Client: Which surface does this 94-residue minibinder cover? Its target is a bacterial tetrapyrrole biosynthesis uroporphyrinogen III synthase domain-containing protein.

Target: MDAVTFTSSSTVRHFVEAGPVPPGAKVVCIGPITARTARGLGLKVTEVAGEYTEDGLIAALVAALGH

Starting binder: SPSRKGVMSFEGGGVRLFFASGEGFPGLMSLLSDPKALANLIEAAEKAKTAKEFLKLLLQIAKNALSEPNKKFSKEEKERLNRVMKKIEKELSQ

Folding the sequences together gives this model.
């Protein structure tokens, strides 16, 4: 089970430039701008945080890793 | 495998977490440095009944944080973290 969190558009680009996102990984974005960047680079976004905060990102990560 | 610049990773129990954080949002690194945030994450994961592999990884992270000599945890913070860890240990024993 793999998950990746992104906190900005630049973090998405940097990650993808260094190599592929692992197949089947849950992709969690801090907000809608970051999620749009991820989708534009071919990633399937699993969760987007409801708040642009660390707590919001954590909640989205837990939701992505839930049953 | 070779790490990606600006990406922190944690793995154990069949789980790999990658945190690609920009300035101002240190991601899970802030969780390792803030016992309140770590306890909140552990409580949320237990309540959501996430995969046992993730709960095991969180236990390992919490144990490492408590044993780190430079961590500045208050007595109250340590007690809370130990309570949430005990709850996960009970969950995993079922």
């Amino acid at each position: 089970m793999d998950a990746v969190t992104f906190t900005s558009s630049s973090t998405v680009r940097h990650f993808v430039e260094a190599g592929p996102v692992p197949p089947g990984a849950k992709v969690v974005c801090i907000g809608p701008i970051t999620a749009r960047t991820a989708r534009g680079l071919g990633l399937k976004v699993t969760e987007v945080a409801g708040e642009y905060t660390e707590d919001g990102l954590i909640a989205a990560l837990v939701a992505a890793l839930g049953h | 495998s070779p790490s990606r610049k600006g990406v922190m990773s944690f793995e154990g129990g069949g789980v790999r977490l990658f945190f690609a954080s920009g300035e101002g949002f240190p991601g899970l690194m802030s969780l390792l440095s803030d016992p309140k945030a770590l306890a909140n994450l552990i409580e949320a994961a237990e309540k959501a009944k996430t995969a046992k592999e993730f709960l095991k990884l969180l236990l390992q992270i919490a144990k490492n944080a408590l044993s780190e000599p430079n961590k500045k945890f208050s007595k109250e913070e340590k007690e809370r973290l130990n309570r949430v860890m005990k709850k996960i240990e009970k969950e995993l024993s079922q």

Consultant: It covers the target's N-terminal strand, Met1 to Phe6, pairing a strand of its own with it. It also reaches the loop at Thr7 and the flanking helices, one bearing Phe15 and the other Ile58 and Leu65. All structures and binding effects here are computed, not measured.

Client: Binder loop residue Ser21 grazes target Thr7 and Thr11, and Ala45, in the second helix, grazes target Val62. Do Ser21Tyr and Ala45Val leave binding intact?

Consultant: No, they severely impair predicted binding. The mutant finds no reliable pose. Both side chains grow, so crowding is plausible at either site.

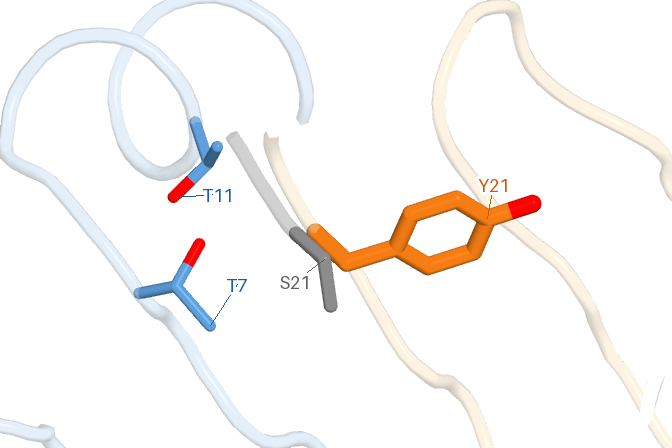
Ser21Tyr beside target Thr7 and Thr11, with the old side chain gray, the new one orange and target residues blue. The close-ups each come from a single predicted structure, whose polar contacts are dashed; the text goes by what most predictions agree on, which may be fewer bonds.

Client: Binder Phe25, in a loop, lies against target Thr7, Ile30, Tyr52, Thr53 and Glu54. Glu76, in the fourth helix, has no lasting target contact. Do Phe25Lys and Glu76Lys give better affinity than the parent sequence has?

Consultant: No, predicted affinity is poorer, and the binding mode is uncertain. Lysine may fit the ring's site badly, though the distant charge reversal could also contribute.

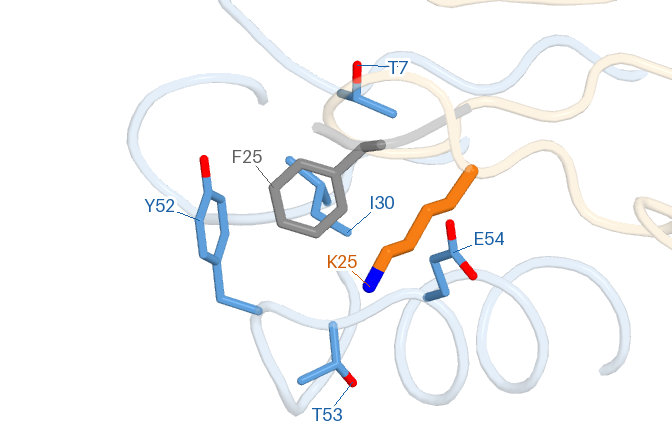
Phe25Lys, overlaid on the parent's pose, with target Thr7, Ile30, Tyr52, Thr53 and Glu54.

Client: Binder Gly14 and Arg16 both hydrogen-bond to the target strand, backbone to backbone, and Arg16 forms a salt bridge with target Asp2. Loop residue Ala51 brushes target Met1 and Leu65. With Gly14Ile, Arg16Phe and Ala51Asp, would binding get stronger?

Consultant: No, it is expected to weaken greatly, with no dependable pose. Phenylalanine cannot keep the salt bridge, and isoleucine may strain a loop suited to glycine, but the effects cannot be separated.

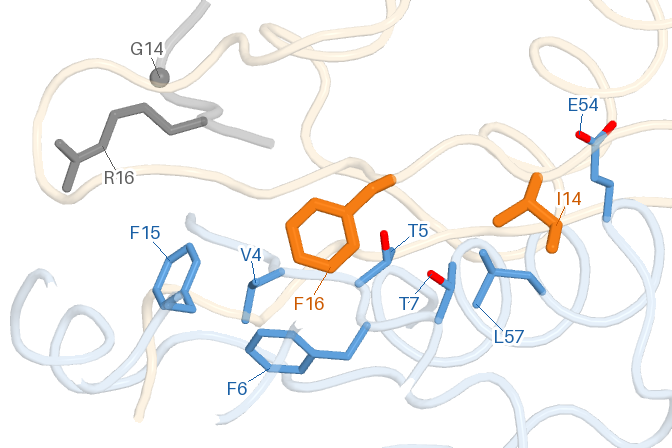
Arg16Phe and Gly14Ile, overlaid on the parent's pose, with target residues including Val4, Thr5, Phe6 and Phe15.

Client: Binder Ser21 sits lightly by target Thr7 and Thr11, while loop residue Thr50 rests on target Leu65. Is it correct that the Ser21Ala, Thr50Val mutant outperforms the parent sequence?

Consultant: Correct, by a wide predicted margin, and it becomes the parent sequence. Ala21 and Val50 keep the same neighbors, while binder Arg16 gains contact with target Pro22 and binder Leu28 with target Leu57. Valine swaps a hydroxyl for a methyl, which should suit a leucine partner, although Ala21 may share the credit.

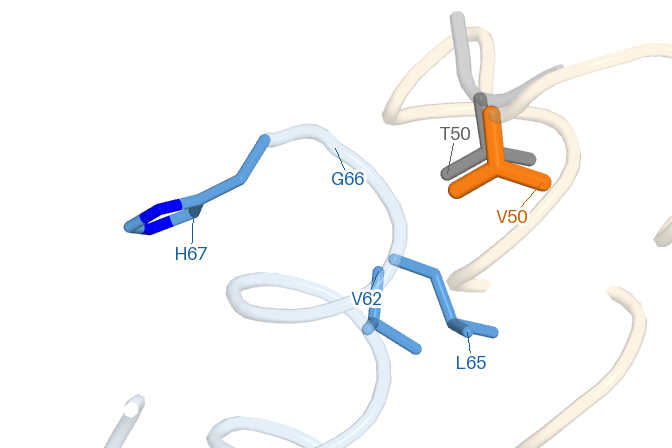
Thr50Val with target Val62, Leu65, Gly66 and His67.

Client: Binder Gly22, in a loop, hydrogen-bonds through its backbone to target Thr7. Asn40, in the second helix, skims target Asp55 and Ile58, and Asn82, in the fourth, makes no steady contact. How should Gly22Asp, Asn40Lys and Asn82Arg together rank?

Consultant: Above the parent sequence in predicted binding, so all three are carried forward. Asp22 hydrogen-bonds to target Ser8 and leans on Thr11, Lys40 forms a salt bridge with target Asp55, and Arg82 stays off the interface. Binder Ala20 and Gly24 add backbone hydrogen bonds to target Thr7 and Tyr52. The new polar pairings probably help, though none is isolated.

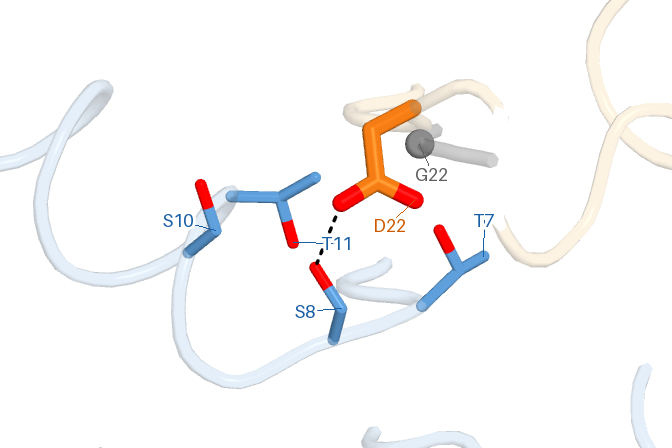
Gly22Asp with target Thr7, Ser8, Ser10 and Thr11.

Client: Binder Phe54, in the third helix, sits against target Met1 and Leu65. Ala51 and Lys56 have no regular target partner. Do Ala51Pro, Phe54Lys and Lys56Arg preserve binding?

Consultant: No, modelled binding is badly impaired. Lys54 still touches both residues and hydrogen-bonds to the Leu65 backbone, Pro51 grazes Leu65, and Arg56 stays clear. The bonds just gained by binder Ala20 and Gly24 disappear. A charge replacing a ring on this nonpolar patch is the likely cost.

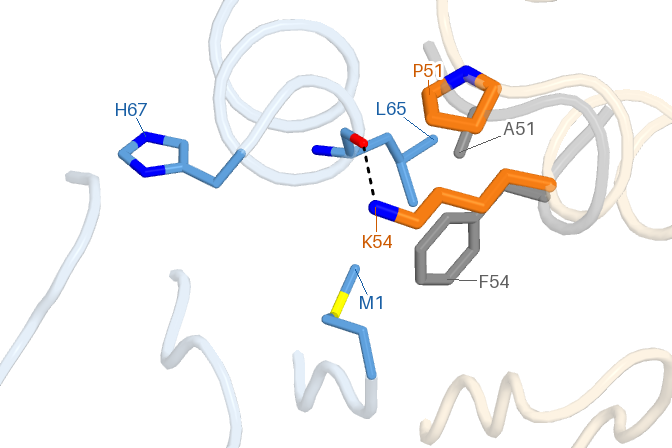
Phe54Lys and Ala51Pro with target Met1, Leu65 and His67.

Client: Binder Phe25 now covers target Thr7, Ile30, Tyr52 and Thr53. Helical Ala44 brushes target Ile58 and Val62, and Ala51 is uninvolved. Do Phe25Asp, Ala44Glu and Ala51Pro improve affinity?

Consultant: No, computed affinity is about equal, so the parent sequence stays. Asp25 hydrogen-bonds to target Thr7, Glu44 settles against Ile58, and Pro51 skims Leu65. These may offset the lost ring, which appears dispensable in this combination. Proline's presence here also points toward Lys54 in the previous mutant's decline.

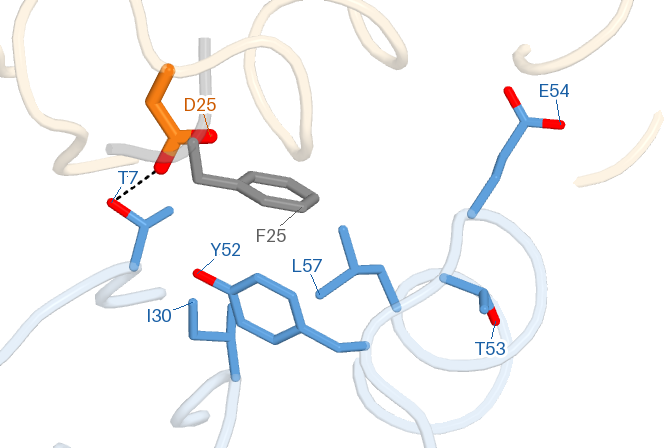
Phe25Asp with target Thr7, Ile30, Tyr52, Thr53, Glu54 and Leu57.

Client: Binder loop residue Arg4 hydrogen-bonds to the backbone of target Phe15 and Pro20 and lies along Phe15, Ala18 and Gly19. Binder strand residues Val7 and Phe18 also meet Phe15, with Phe18 reaching target Val4 and Pro22. Would Arg4Thr, Val7Met and Phe18Met strengthen binding?

Consultant: No, it is predicted to weaken instead. Thr4 loses hold of the target. Both methionines touch Phe15, and Met18 keeps the strand pairing but trades target Pro22 for Asp2. Shorter reach at position 4 and flexible chains replacing rigid ones may loosen this cluster.

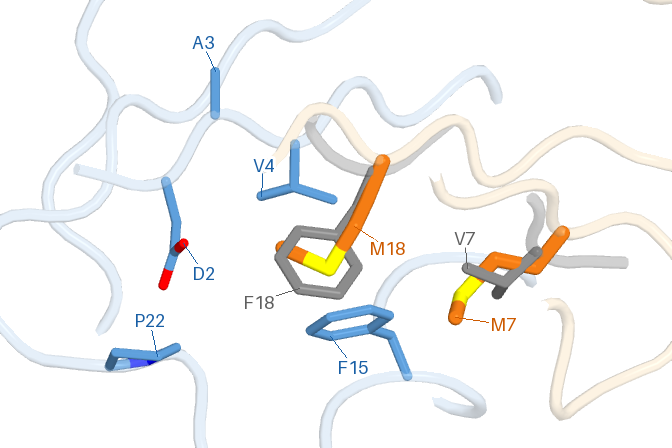
Phe18Met and Val7Met with target Asp2, Ala3, Val4, Phe15 and Pro22.

Client: Binder Arg4 holds the target's Phe15 to Pro20 stretch, and binder Asp22 engages target Ser8 and Thr11. Does the Arg4Ile, Asp22Asn mutant outperform the parent sequence?

Consultant: No, it underperforms in the predictions. Ile4 touches only target Ala18, and Asn22 makes a backbone hydrogen bond to Thr7 in place of the Ser8 and Thr11 contacts. Isoleucine may be too short, and a neutral amide may partner serine less well than a carboxylate.

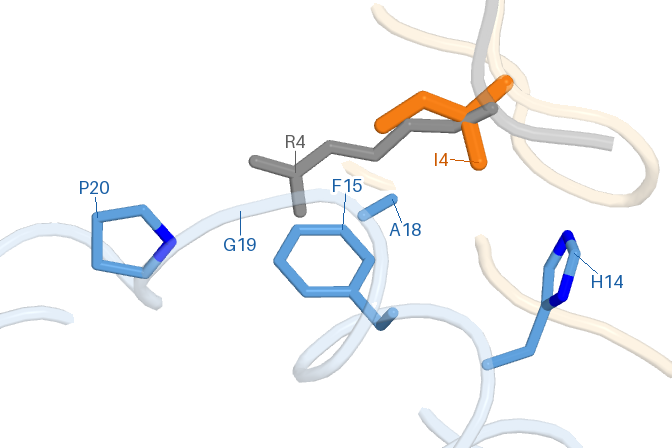
Arg4Ile with target His14, Phe15, Ala18, Gly19 and Pro20.

Client: Binder Arg16 pairs with the backbone of target Met1 and Ala3 and bridges to Asp2, while binder Asp22 bonds to target Ser8. Where do Arg16His and Asp22Tyr rank?

Consultant: Far below the parent sequence in predicted binding. His16 still touches Asp2 but loses the salt bridge and the Met1 pairing. Tyr22 lies on target Thr11 and His14 without the Ser8 bond. Either loss could matter, as the rings replace charged partners.

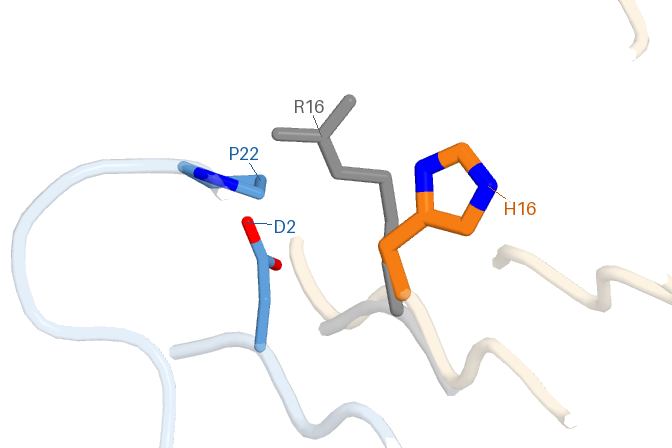
Arg16His with target Asp2 and Pro22.

Client: Binder Leu31, in the first helix, rests on target Glu54 and Ile58, and Arg4 has its backbone bonds to target Phe15 and Pro20. Do Arg4Met and Leu31Gln leave binding intact?

Consultant: Yes, predicted binding is essentially untouched, and the parent sequence is kept. Met4 shifts to target His14, while Gln31 hydrogen-bonds to target Asp55. Arginine's bonds therefore seem replaceable, perhaps because a long, unbranched chain still reaches the helix.

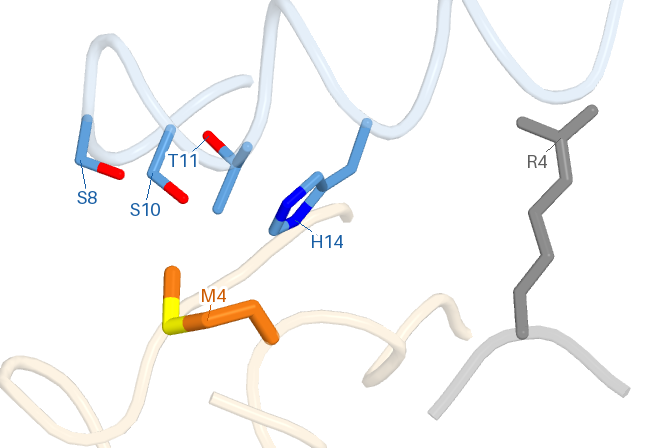
Arg4Met, with the old binder overlaid on the new pose, near target Ser8, Ser10, Thr11 and His14.

Client: Binder Leu28, in the first helix, contacts target Thr7 and Leu57. Binder Phe54 meets target Met1 and Leu65, and Arg4 runs along target Phe15. Do Arg4Met, Leu28Val and Phe54Tyr raise affinity?

Consultant: No, expected affinity is about the same, so none is adopted. Met4 touches target His14 and Phe15, and Val28 retains leucine's partners. Tyr54 keeps the ring's contacts and adds a hydrogen bond to the Met1 backbone. Preserved nonpolar packing probably explains the tolerance.

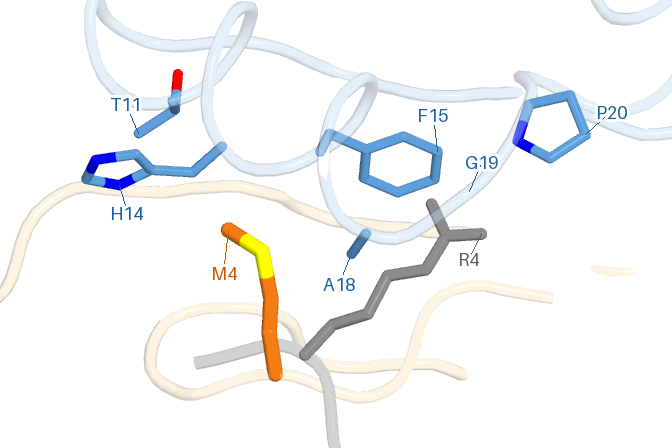
Arg4Met with target Thr11, His14, Phe15, Ala18, Gly19 and Pro20.

Client: On the binder's pairing strand, Arg16 bridges to target Asp2 and Phe19 lies on target Leu61. Just beyond, Asp22 bonds to target Ser8. With Arg16Asp, Phe19Tyr and Asp22Ser, would binding tighten?

Consultant: No, it is predicted to weaken sharply, and no convincing pose emerges. Asp16 would probably repel Asp2, and the tyrosine hydroxyl may sit poorly against leucine. Every replacement of Arg16 so far accompanies a large drop, though always alongside other substitutions.

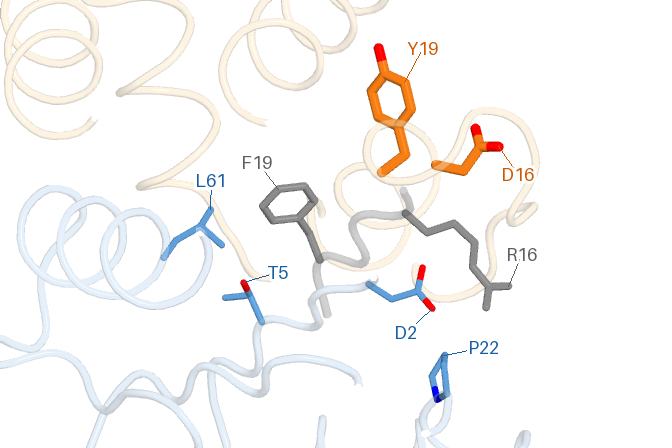
Arg16Asp and Phe19Tyr, overlaid on the parent's pose, with target Asp2, Thr5, Pro22 and Leu61.

Client: Binder Leu17, on that strand, grazes target Ala3 and Leu65, and Val50 presses on Leu65. Is it correct that Leu17Asn with Val50Ser beats the parent sequence?

Consultant: Incorrect; it falls far short in predicted binding, with no trustworthy pose. Both substitutions put polar groups near Leu65, and losing Leu17 might also destabilize the binder's fold.

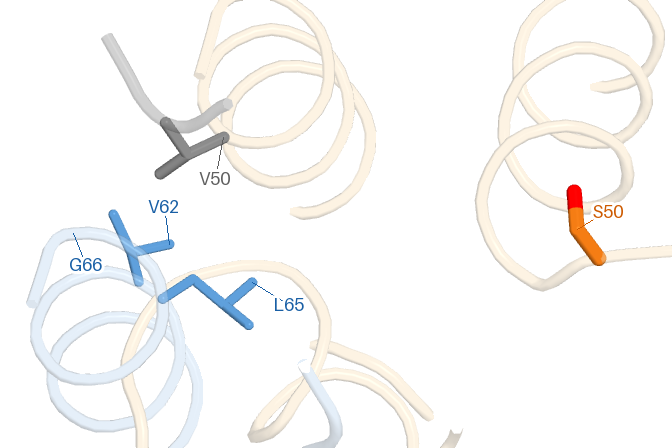
Val50Ser, overlaid on the parent's pose, with target Val62, Leu65 and Gly66.

Client: Binder Ala45 and Ala48, in the second helix, only skim target Val62. How should Ala45Arg with Ala48Ile rank?

Consultant: Far below the parent sequence, by prediction. Ile48 packs against Val62 and Arg45 remains marginal, while binder Arg16, Ala20 and Gly24 lose backbone hydrogen bonds to the target. The added bulk may nudge the binder out of position, so closer local contact need not help.

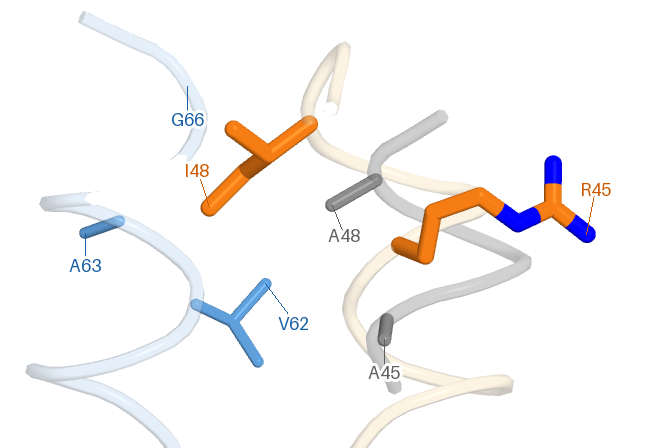
Ala48Ile and Ala45Arg with target Val62, Ala63 and Gly66.

Client: Binder Lys40 forms the salt bridge with target Asp55, and Ala45 borders target Val62. Do Lys40Tyr and Ala45Gly leave binding intact?

Consultant: No, they impair computed binding. Tyr40 rests on target Ile58 without the salt bridge, and Gly45 still just reaches Val62. The lost charge pair may be responsible, or glycine may loosen the helix.

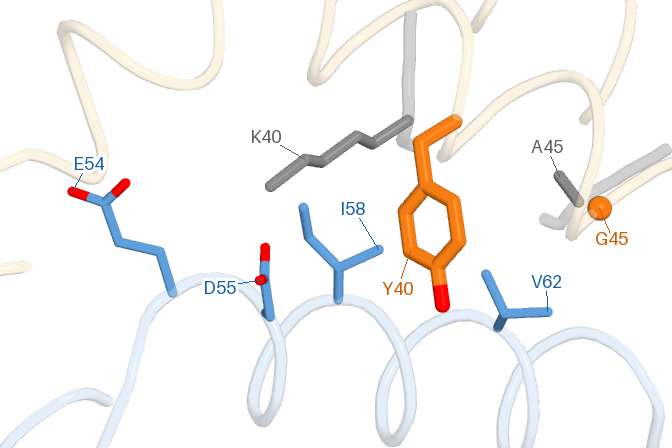
Lys40Tyr and Ala45Gly with target Glu54, Asp55, Ile58 and Val62.

Client: Which design comes out best overall?

Consultant: The one carrying Ser21Ala, Gly22Asp, Asn40Lys, Thr50Val and Asn82Arg. Its modelled interface is confident, and its predicted binding is far better than the starting binder's.

Final binder: SPSRKGVMSFEGGGVRLFFAADEGFPGLMSLLSDPKALAKLIEAAEKAKVAKEFLKLLLQIAKNALSEPNKKFSKEEKERLRRVMKKIEKELSQ

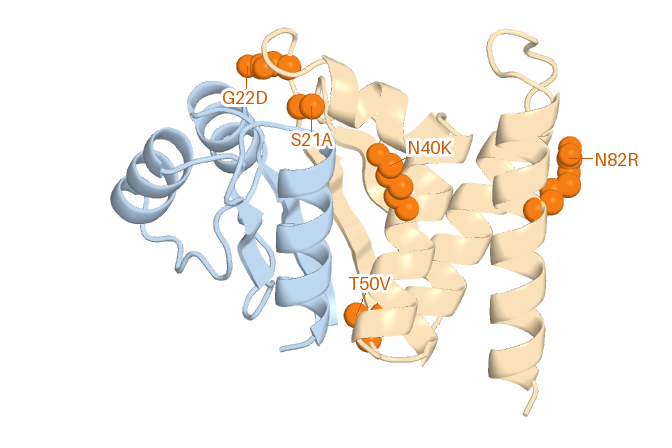
The whole final complex, with the target pale blue, the binder pale orange and side chains that differ from the start as orange spheres.

Client: What does this target want from a binder?

Consultant: The predictions favor a strand paired with the target's N-terminal strand through binder positions 16, 18 and 20, with Arg16 facing target Asp2 and phenylalanines at 18 and 19 against target Phe15 and Leu61. Target Leu65 suits nonpolar partners, such as Val50 and an aromatic ring at 54. Binder Asp22 and Lys40 complement target Ser8 and Asp55. Alanine suits binder positions 21, 45 and 48, and position 4 accepts long arginine or methionine, while 25, 28 and 31 allow some variation.

They disfavor an acid opposite target Asp2, small polar or charged side chains against Leu65, and bulk beside Val62. Since every mutant combines substitutions, each single-position preference remains an inference.